The target is an M67 family metallopeptidase from unclassified Euryarchaeota.

Target sequence: MKEEPERDREASRPGDATSVQITKSVVEAIKRHGRETYPDEGCGFLLGPDATPRRIDEFRAARNIEAEDRDMRYRVDPAETLGLTKELSGSGREILGFYHSHPDHPARPSVTDLDRGFTWYTYVIVAVEKGRPVDLRAWSLDDRDGRRTFREVEIELV

Starting nanobody, numbered sequentially along the chain: QVQLQESGGGLVQAGGSLRLSCAASGSGVIILMMGWYRQAPGKQRELLASIILVNRIDYADSVKDRFTISRDNAKNTVYLQINSLKPEDTAVYYCNSADNLGMGGSYEYWGQGTQVTVSS

Modelled complex:
């Protein structure tokens, strides 16, 4: 038996997308989670089928395990990510992206955020000002010119 | 902790091929991504290819028709097959791993790099 990758998934390029579909229930769950975790950064997984156009229709909260500066930093236990991936295996559903909150900062990638991420995923950031979710934006990494830049992606609320 | 060891670099004539290997060792750490980067003198480090989670493979547009990433889970090793090499592919090639796919904190591990030199 040969040990090769299961398949090549070059059909979807989120860096080219101008919009992403996100259900109203997911947007509301993200906002609620950001409010509940304030003043810490909240984080979680965005799920849906691997399809074009991309549709995010499920939110799974993750625990921020960062030991210090949790209002400016977060860390997800990689065991949560791996466990969720195994749960989704064979279901037709995938992790399509990630959410985190910015307590008292804009819903834009920070300098630290700019060093992270991969082109296939959608990144959703919610600004939570004084405990209130006030802005929610989606981002995709674009690295085609040899530079890593996050480009805002329009949310099509569905 | 994870340690990464690259091998397979060297001097090759234009049009040739090389197979780079990255063996991962260590215990107690979950790896969610393994990838290959390169850095030529005076240039920024460039992501070439990655294997994310169990089977998502992504390539940089500049190399997707010539480079192939693969994994041998039994040997805990990732490979980069680099074909139709050009002088502009000359660089140090680095293996990298990460335990986070979001924008949050991640333990990242890097190999020491392996030199690929393509002569005309």
């Amino acid at each position: 038996m040969k040990e090769e990758p299961e398949r090549d998934r070059e059909a979807s390029r989120p860096g080219d997308a101008t919009s992403v579909q996100i259900t109203k229930s997911v947007v509301e769950a993200i906002k609620r989670h950001g409010r509940e975790t304030y003043p810490d950064e909240g984080c979680g997984f965005l799920l849906g089928p691997d399809a074009t156009p991309r549709r995010i229709d499920e939110f799974r909260a993750a625990r921020n395990i960062e030991a210090e500066d949790r209002d400016m930093r977060y860390r997800v236990d990689p065991a949560e990510t791996l466990g969720l991936t195994k749960e989704l295996s064979g279901s037709g559903r995938e992790i399509l992206g990630f959410y985190h909150s910015h307590p008292d900062h804009p819903a834009r990638p920070s300098v630290t955020d700019l060093d992270r991420g991969f082109t296939w995923y959608t990144y959703v950031i919610v600004a939570v000002e004084k405990g209130r979710p006030v802005d929610l934006r989606a981002w995709s990494l674009d690295d085609r010119d040899g530079r890593r830049t996050f480009r805002e992606v329009e949310i099509e609320l569905v | 902790q994870v340690q990464l060891q690259e091998s397979g670099g060297g001097l090759v004539q234009a049009g040739g091929s090389l197979r780079l290997s990255c063996a991962a060792s260590g215990s107690g750490v979950i790896i969610l991504m393994m990838g290959w980067y390169r850095q030529a003198p005076g240039k920024q480090r460039e992501l070439l290819a990655s294997i994310i989670l169990v089977n998502r493979i992504d390539y940089a547009d500049s190399v997707k028709d010539r480079f192939t990433i693969s994994r041998d889970n039994a040997k805990n090793t990732v490979y980069l097959q680099i074909n139709s090499l050009k002088p502009e592919d000359t660089a140090v090639y680095y293996c990298n791993s990460a335990d986070n796919l979001g924008m949050g904190g991640s333990y990242e591990y890097w190999g020491q790099g392996t030199q690929v030199t393509v002569s005309s």

All structures and outcomes here are model predictions, and none comes from an experiment.

Problem. How does the starting binder respond to Y to L at position 59 in CDR2 and D to L at position 99 in CDR3?

Solution. Predicted binding is about the same, so the start remains the baseline. Position 59 has no steady contact either way. L99 gives up a salt bridge to target R75 and only grazes P78. The pose shifts and binder E108 pairs with target R116, which may offset the loss.

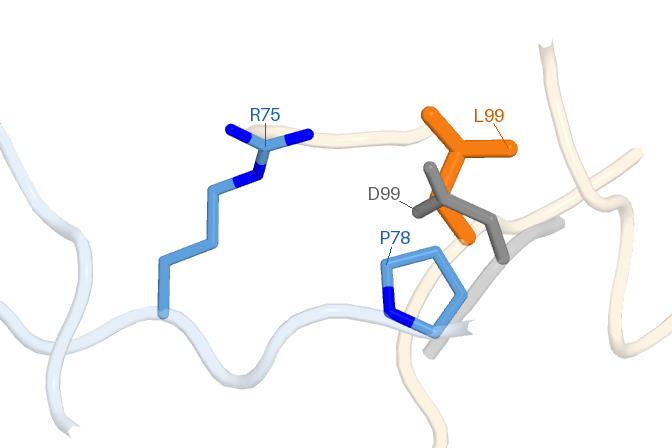
D to L at binder position 99 near target R75 and P78, with the old side chain gray, the new one orange and target residues blue. In every panel, a dashed line is a polar contact in that particular model; the discussion ignores those that don't recur across predictions.

Problem. What follows from R to E at position 56 and D to V at position 58, both in CDR2?

Solution. This mutant is predicted to bind more weakly and is dropped. Binder R56 forms salt bridges with target D50 and E94, whereas E56 puts a negative charge beside E94. Repulsion is a plausible cause, though V58, which just brushes target T119, may contribute.

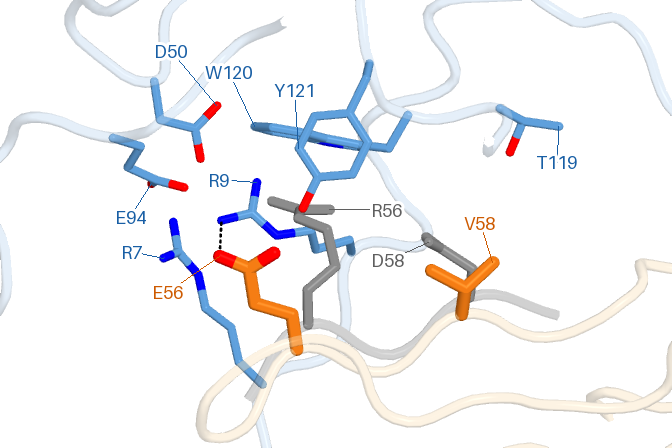
R to E at position 56 and D to V at position 58, with target D50, E94 and T119.

Problem. What does M to G at position 103 in CDR3 do?

Solution. The mutant is inferior by the score, and the baseline stands. Binder M103 fills a pocket lined by target H100, P109, D113, Y123, I125 and F150. Glycine makes only glancing contacts and the pose shifts, suggesting that this pocket needs a side chain to fill it.

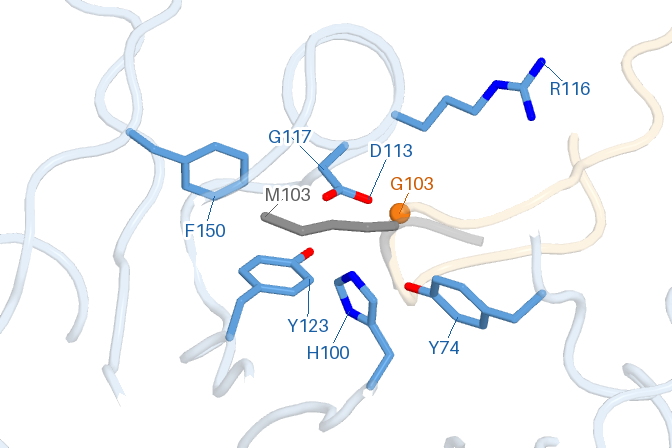
M to G at position 103, with target H100, D113, Y123 and F150.

Problem. How does M to Y at position 33 in CDR1 fare?

Solution. Predicted binding hardly moves, and M33 stays. Both side chains rest against target F118, so the aromatic ring finds no new partner.

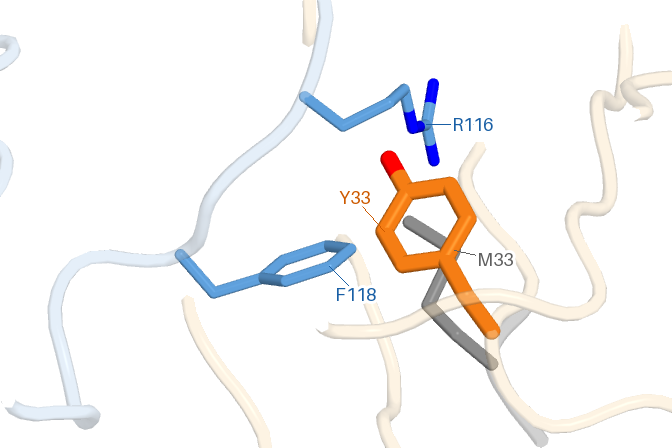
M to Y at position 33, with target R116 and F118.

Problem. What happens with I to Q at position 57 in CDR2 and G to I at position 104 in CDR3?

Solution. The pair is predicted to bind worse and is discarded. Position 57 has little contact to lose. I104 lies against target D113 and R116 but lacks glycine's backbone hydrogen bond to R116. The pose shifts, taking binder I52 and L101 off target F118. Bulk at 104 may be responsible, but it is not tested alone.

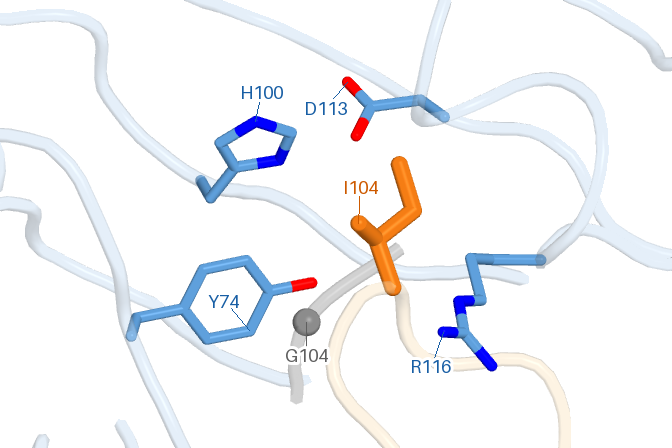
G to I at position 104, with target Y74, D113 and R116.

Problem. What is the effect of R to T at position 56 and N to D at position 100 in CDR3?

Solution. The mutant is level with the baseline by the score and is not kept. T56 still touches target W120 but loses both salt bridges, while position 100 stays marginal. Binder G102 gains a backbone hydrogen bond to target G117. The bridges look dispensable here, so the earlier E56 mutant may suffer more from added repulsion than from their loss.

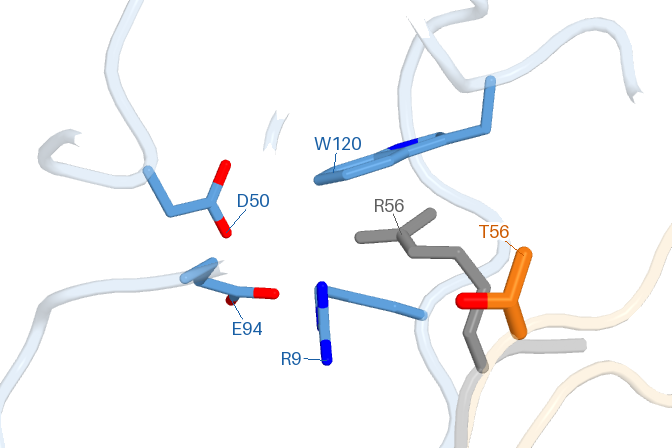
R to T at position 56, with target D50, E94 and W120.

Problem. Does D to G at position 58 make a difference?

Solution. Predicted binding is essentially unchanged, so D58 stays. Neither residue holds a steady contact with the target in this pose, which probably explains the tolerance.

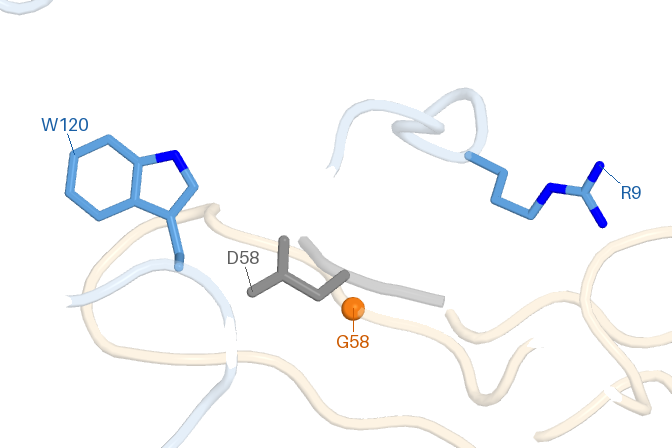
D to G at position 58, with target R9 and W120.

Problem. How do M to L at position 103 and G to E at position 105, both in CDR3, compare with the baseline?

Solution. This mutant is predicted to bind more tightly and becomes the baseline. L103 keeps the pocket occupied, losing target P109 and I125 but adding packing and a backbone hydrogen bond with R116. E105 retains glycine's backbone bonds to target Y74 and R75 and adds salt bridges to R73 and R116. An acid suits these arginines chemically, but the credit cannot be divided between the changes.

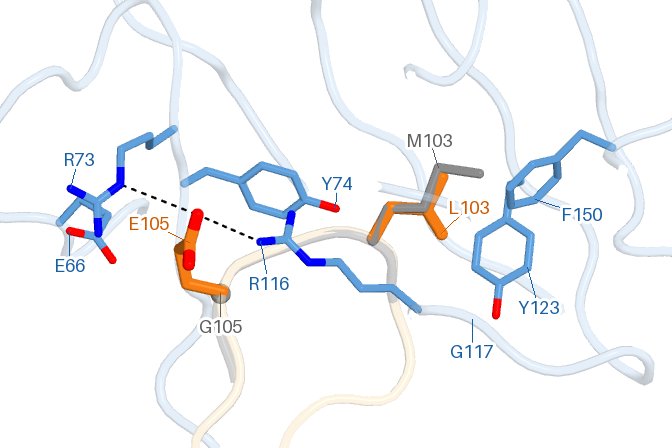
M to L at position 103 and G to E at position 105, with target R73, Y74, R116 and F150.

Problem. What comes of D to Q at position 99 and L to N at position 101 in CDR3?

Solution. The mutant is predicted to bind far more weakly, and neither change survives. Q99 loses the bridge to target R75. L101 nestles among target F98, F118 and Y121, whereas polar N101 packs only against F98 and hydrogen-bonds to Y121. The pose shifts, and binder L103 leaves target H100 and D113. Since an earlier mutant tolerates losing D99, position 101 is the likelier cause.

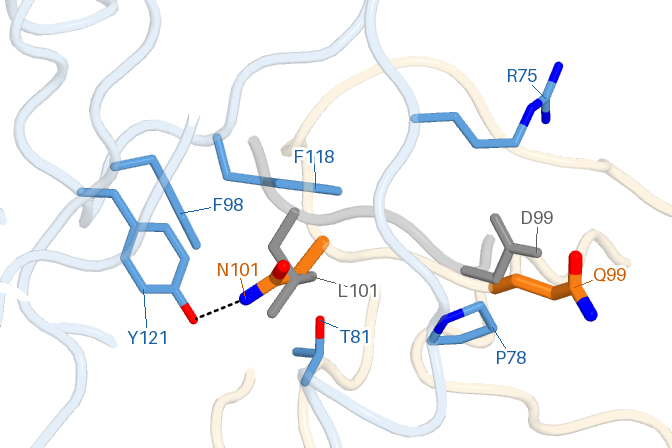
D to Q at position 99 and L to N at position 101, with target R75, F98, F118 and Y121.

Problem. How does I to L at position 52 in CDR2 turn out?

Solution. It is superior by the score and carries into the new baseline. Both isomers contact target F118 and Y121, but neighbouring binder L53 now makes a backbone hydrogen bond to Y121. Moving the branch point away from the backbone may let CDR2 settle closer.

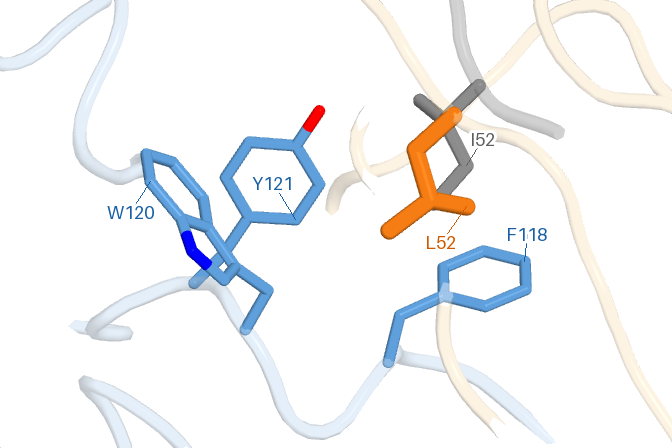
I to L at position 52, with target F118, W120 and Y121.

Problem. What results from V to L at position 54 in CDR2 and E to D at position 105?

Solution. The mutant is predicted to bind better, and both changes join the baseline. V54 only skims target T85 and E94, while the longer L54 packs against them and against L88 and S89. D105 keeps the salt bridges and backbone bonds of E105 with less packing, and remains near acidic target E66. The added reach at 54 is a plausible source of the gain, though neither change is isolated.

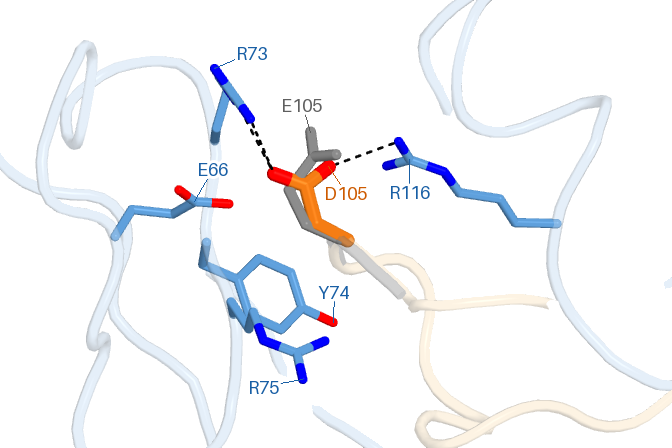
E to D at position 105, with target E66, R73, R75 and R116.

Problem. What does I to L at position 57 do?

Solution. The score shows no real difference, and I57 is retained. Neither side chain engages the target steadily, so its shape probably matters little.

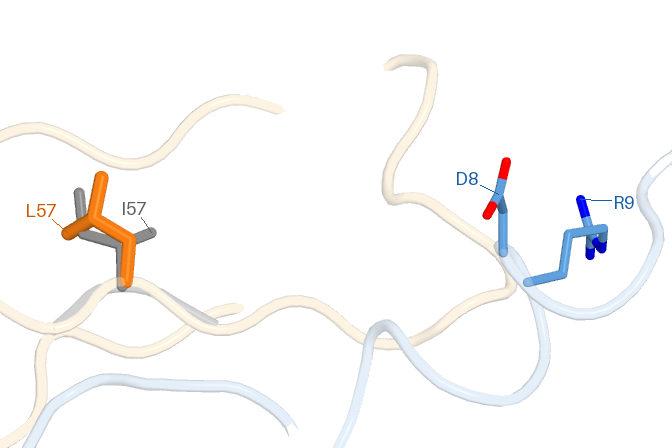
I to L at position 57, with target D8 and R9.

Problem. How does the binder fare with D to T at position 99 and D to E at position 105?

Solution. It is predicted to bind worse, so the baseline holds. T99 keeps contact with target P78 but loses the R75 salt bridge. E105 still pairs with target R73 and R116, but lacks the backbone bond to R75. Loosening two links to one arginine may explain the result, although an earlier baseline carries E105 and an earlier mutant copes without D99.

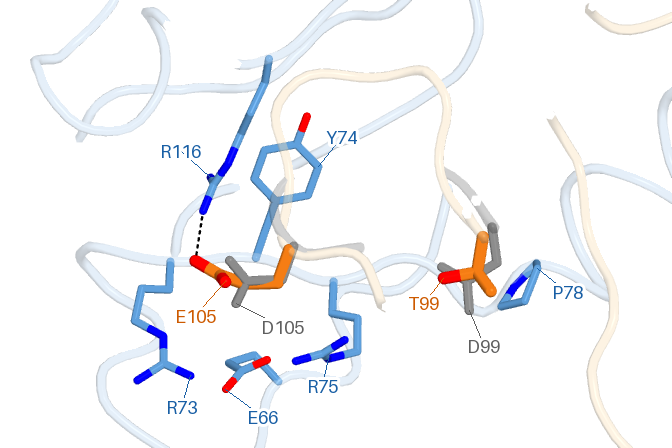
D to T at position 99 and D to E at position 105, with target R73, R75, P78 and R116.

Problem. What follows from L to G at position 103 and Y to D at position 107 in CDR3?

Solution. This mutant is far inferior by the score and is set aside. D107 trades tyrosine's packing against target R75 for a salt bridge. G103 vacates the pocket at target H100 and F150, and the pose shifts. That fits the earlier cost of glycine alone, though losing Y107 may add to it.

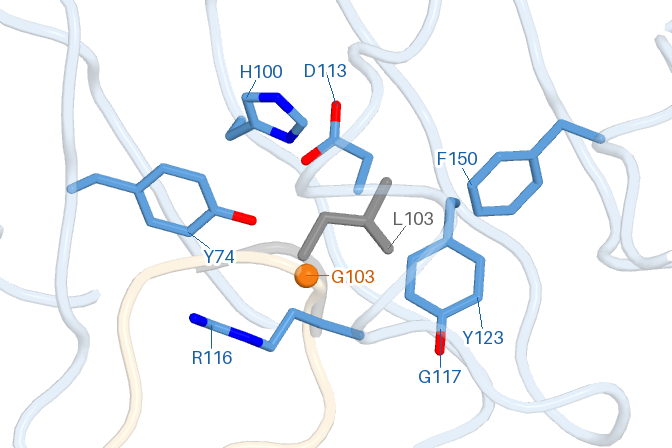
L to G at position 103, with target H100, D113, Y123 and F150.

Problem. What happens with L to F at position 53 in CDR2 and G to A at position 104?

Solution. Predicted binding is much weaker, and the baseline stays. L53 fits among target T81, T85, I95 and F98, with its backbone bonded to Y121. In the shifted pose, F53 touches only target L82, suggesting the ring is too large for that site. A104 keeps the backbone bond to target Y74 and adds packing there, but may share the blame, since both mutants with a side chain at 104 shift and rank lower.

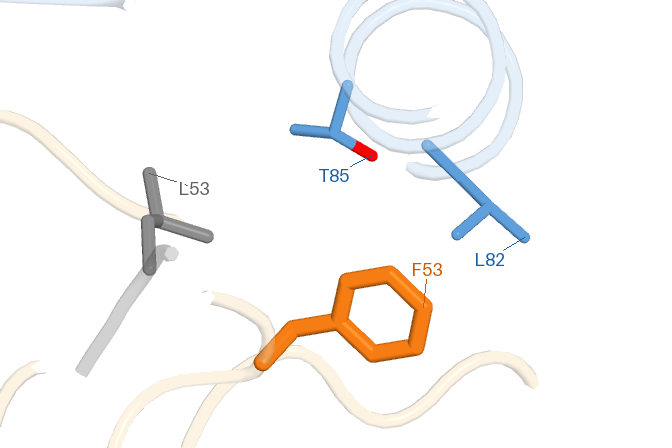
L to F at position 53, with the old binder laid onto the new pose beside target L82 and T85.

Problem. What is the effect of L to G at position 103 together with D to Y at position 105?

Solution. The mutant is predicted to bind far worse and is not adopted. G103 again leaves the pocket empty. Y105 keeps its backbone bonds and lies against target E66, R73, R75 and R116, but forms no salt bridges. The empty pocket probably accounts for part of the loss, and tyrosine's share is unknown.

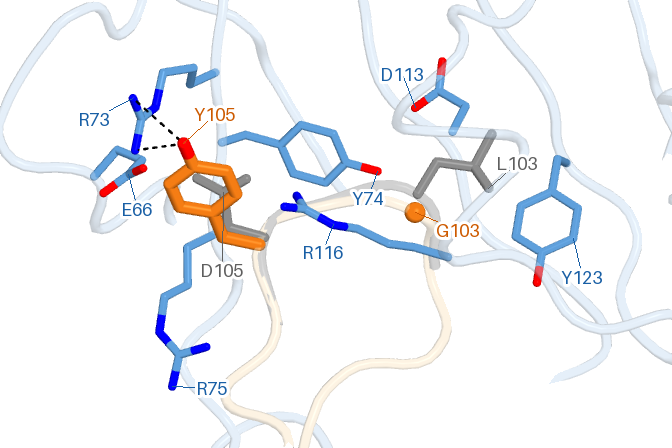
L to G at position 103 and D to Y at position 105, with target R73, Y74, R116 and Y123.

Problem. How do D to S at position 58 and D to I at position 105 compare with the baseline?

Solution. Predicted binding is about equal, and the baseline is kept. In this baseline D58 pairs with target R13 and hydrogen-bonds to T119, and S58 loses both links. I105 gives up its salt bridges but keeps the backbone bonds and packs against target E66, R73 and R75. Packing and relief of repulsion from E66 may compensate, so an acid at 105 appears optional.

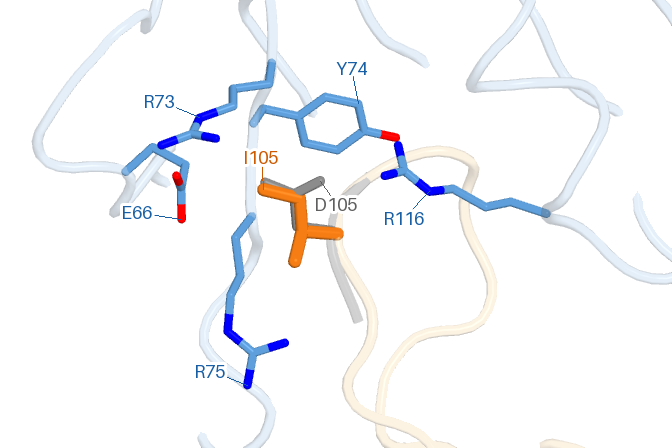
D to I at position 105, with target E66, R73, R75 and R116.

The best design carries I to L at position 52, V to L at position 54, M to L at position 103 and G to D at position 105. It is predicted to bind far better than the start, with a confidently modelled interface.

Final sequence: QVQLQESGGGLVQAGGSLRLSCAASGSGVIILMMGWYRQAPGKQRELLASILLLNRIDYADSVKDRFTISRDNAKNTVYLQINSLKPEDTAVYYCNSADNLGLGDSYEYWGQGTQVTVSS

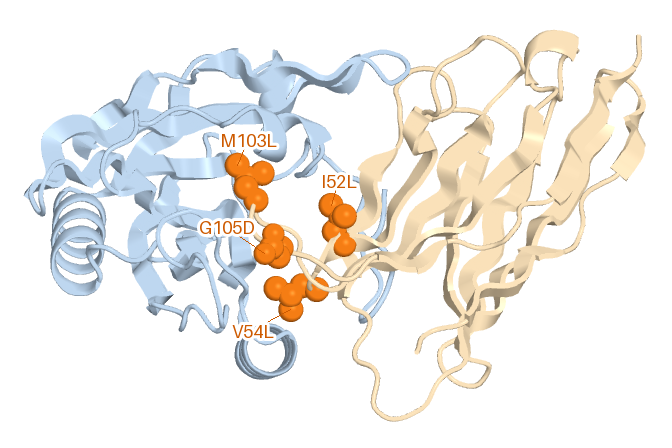
The whole final complex, with the target pale blue, the binder pale orange and side chains that differ from the start as orange spheres.

The predictions favor medium-sized hydrophobic side chains at the core of this interface. Binder position 103 needs leucine or methionine in the pocket by target H100, Y123 and F150, and L101 suits the aromatic cluster of F98, F118 and Y121. In CDR2, leucines at 52, 53 and 54 span target F118 and Y121 and the helix bearing T81, T85 and L88. Only the gain at 52 is shown by a single change.

The backbone of binder positions 103 to 105 bonds to target Y74, R75 and R116. Aspartate at 105 suits the nearby arginines, though isoleucine appears tolerable, and the salt bridges from binder 56, 58 and 99 each seem negotiable. The predictions argue most directly against glycine at 103. On the evidence of paired changes, they also disfavor a polar residue at 101, an aromatic ring at 53, a side chain at 104 and a negative charge at 56 facing target E94.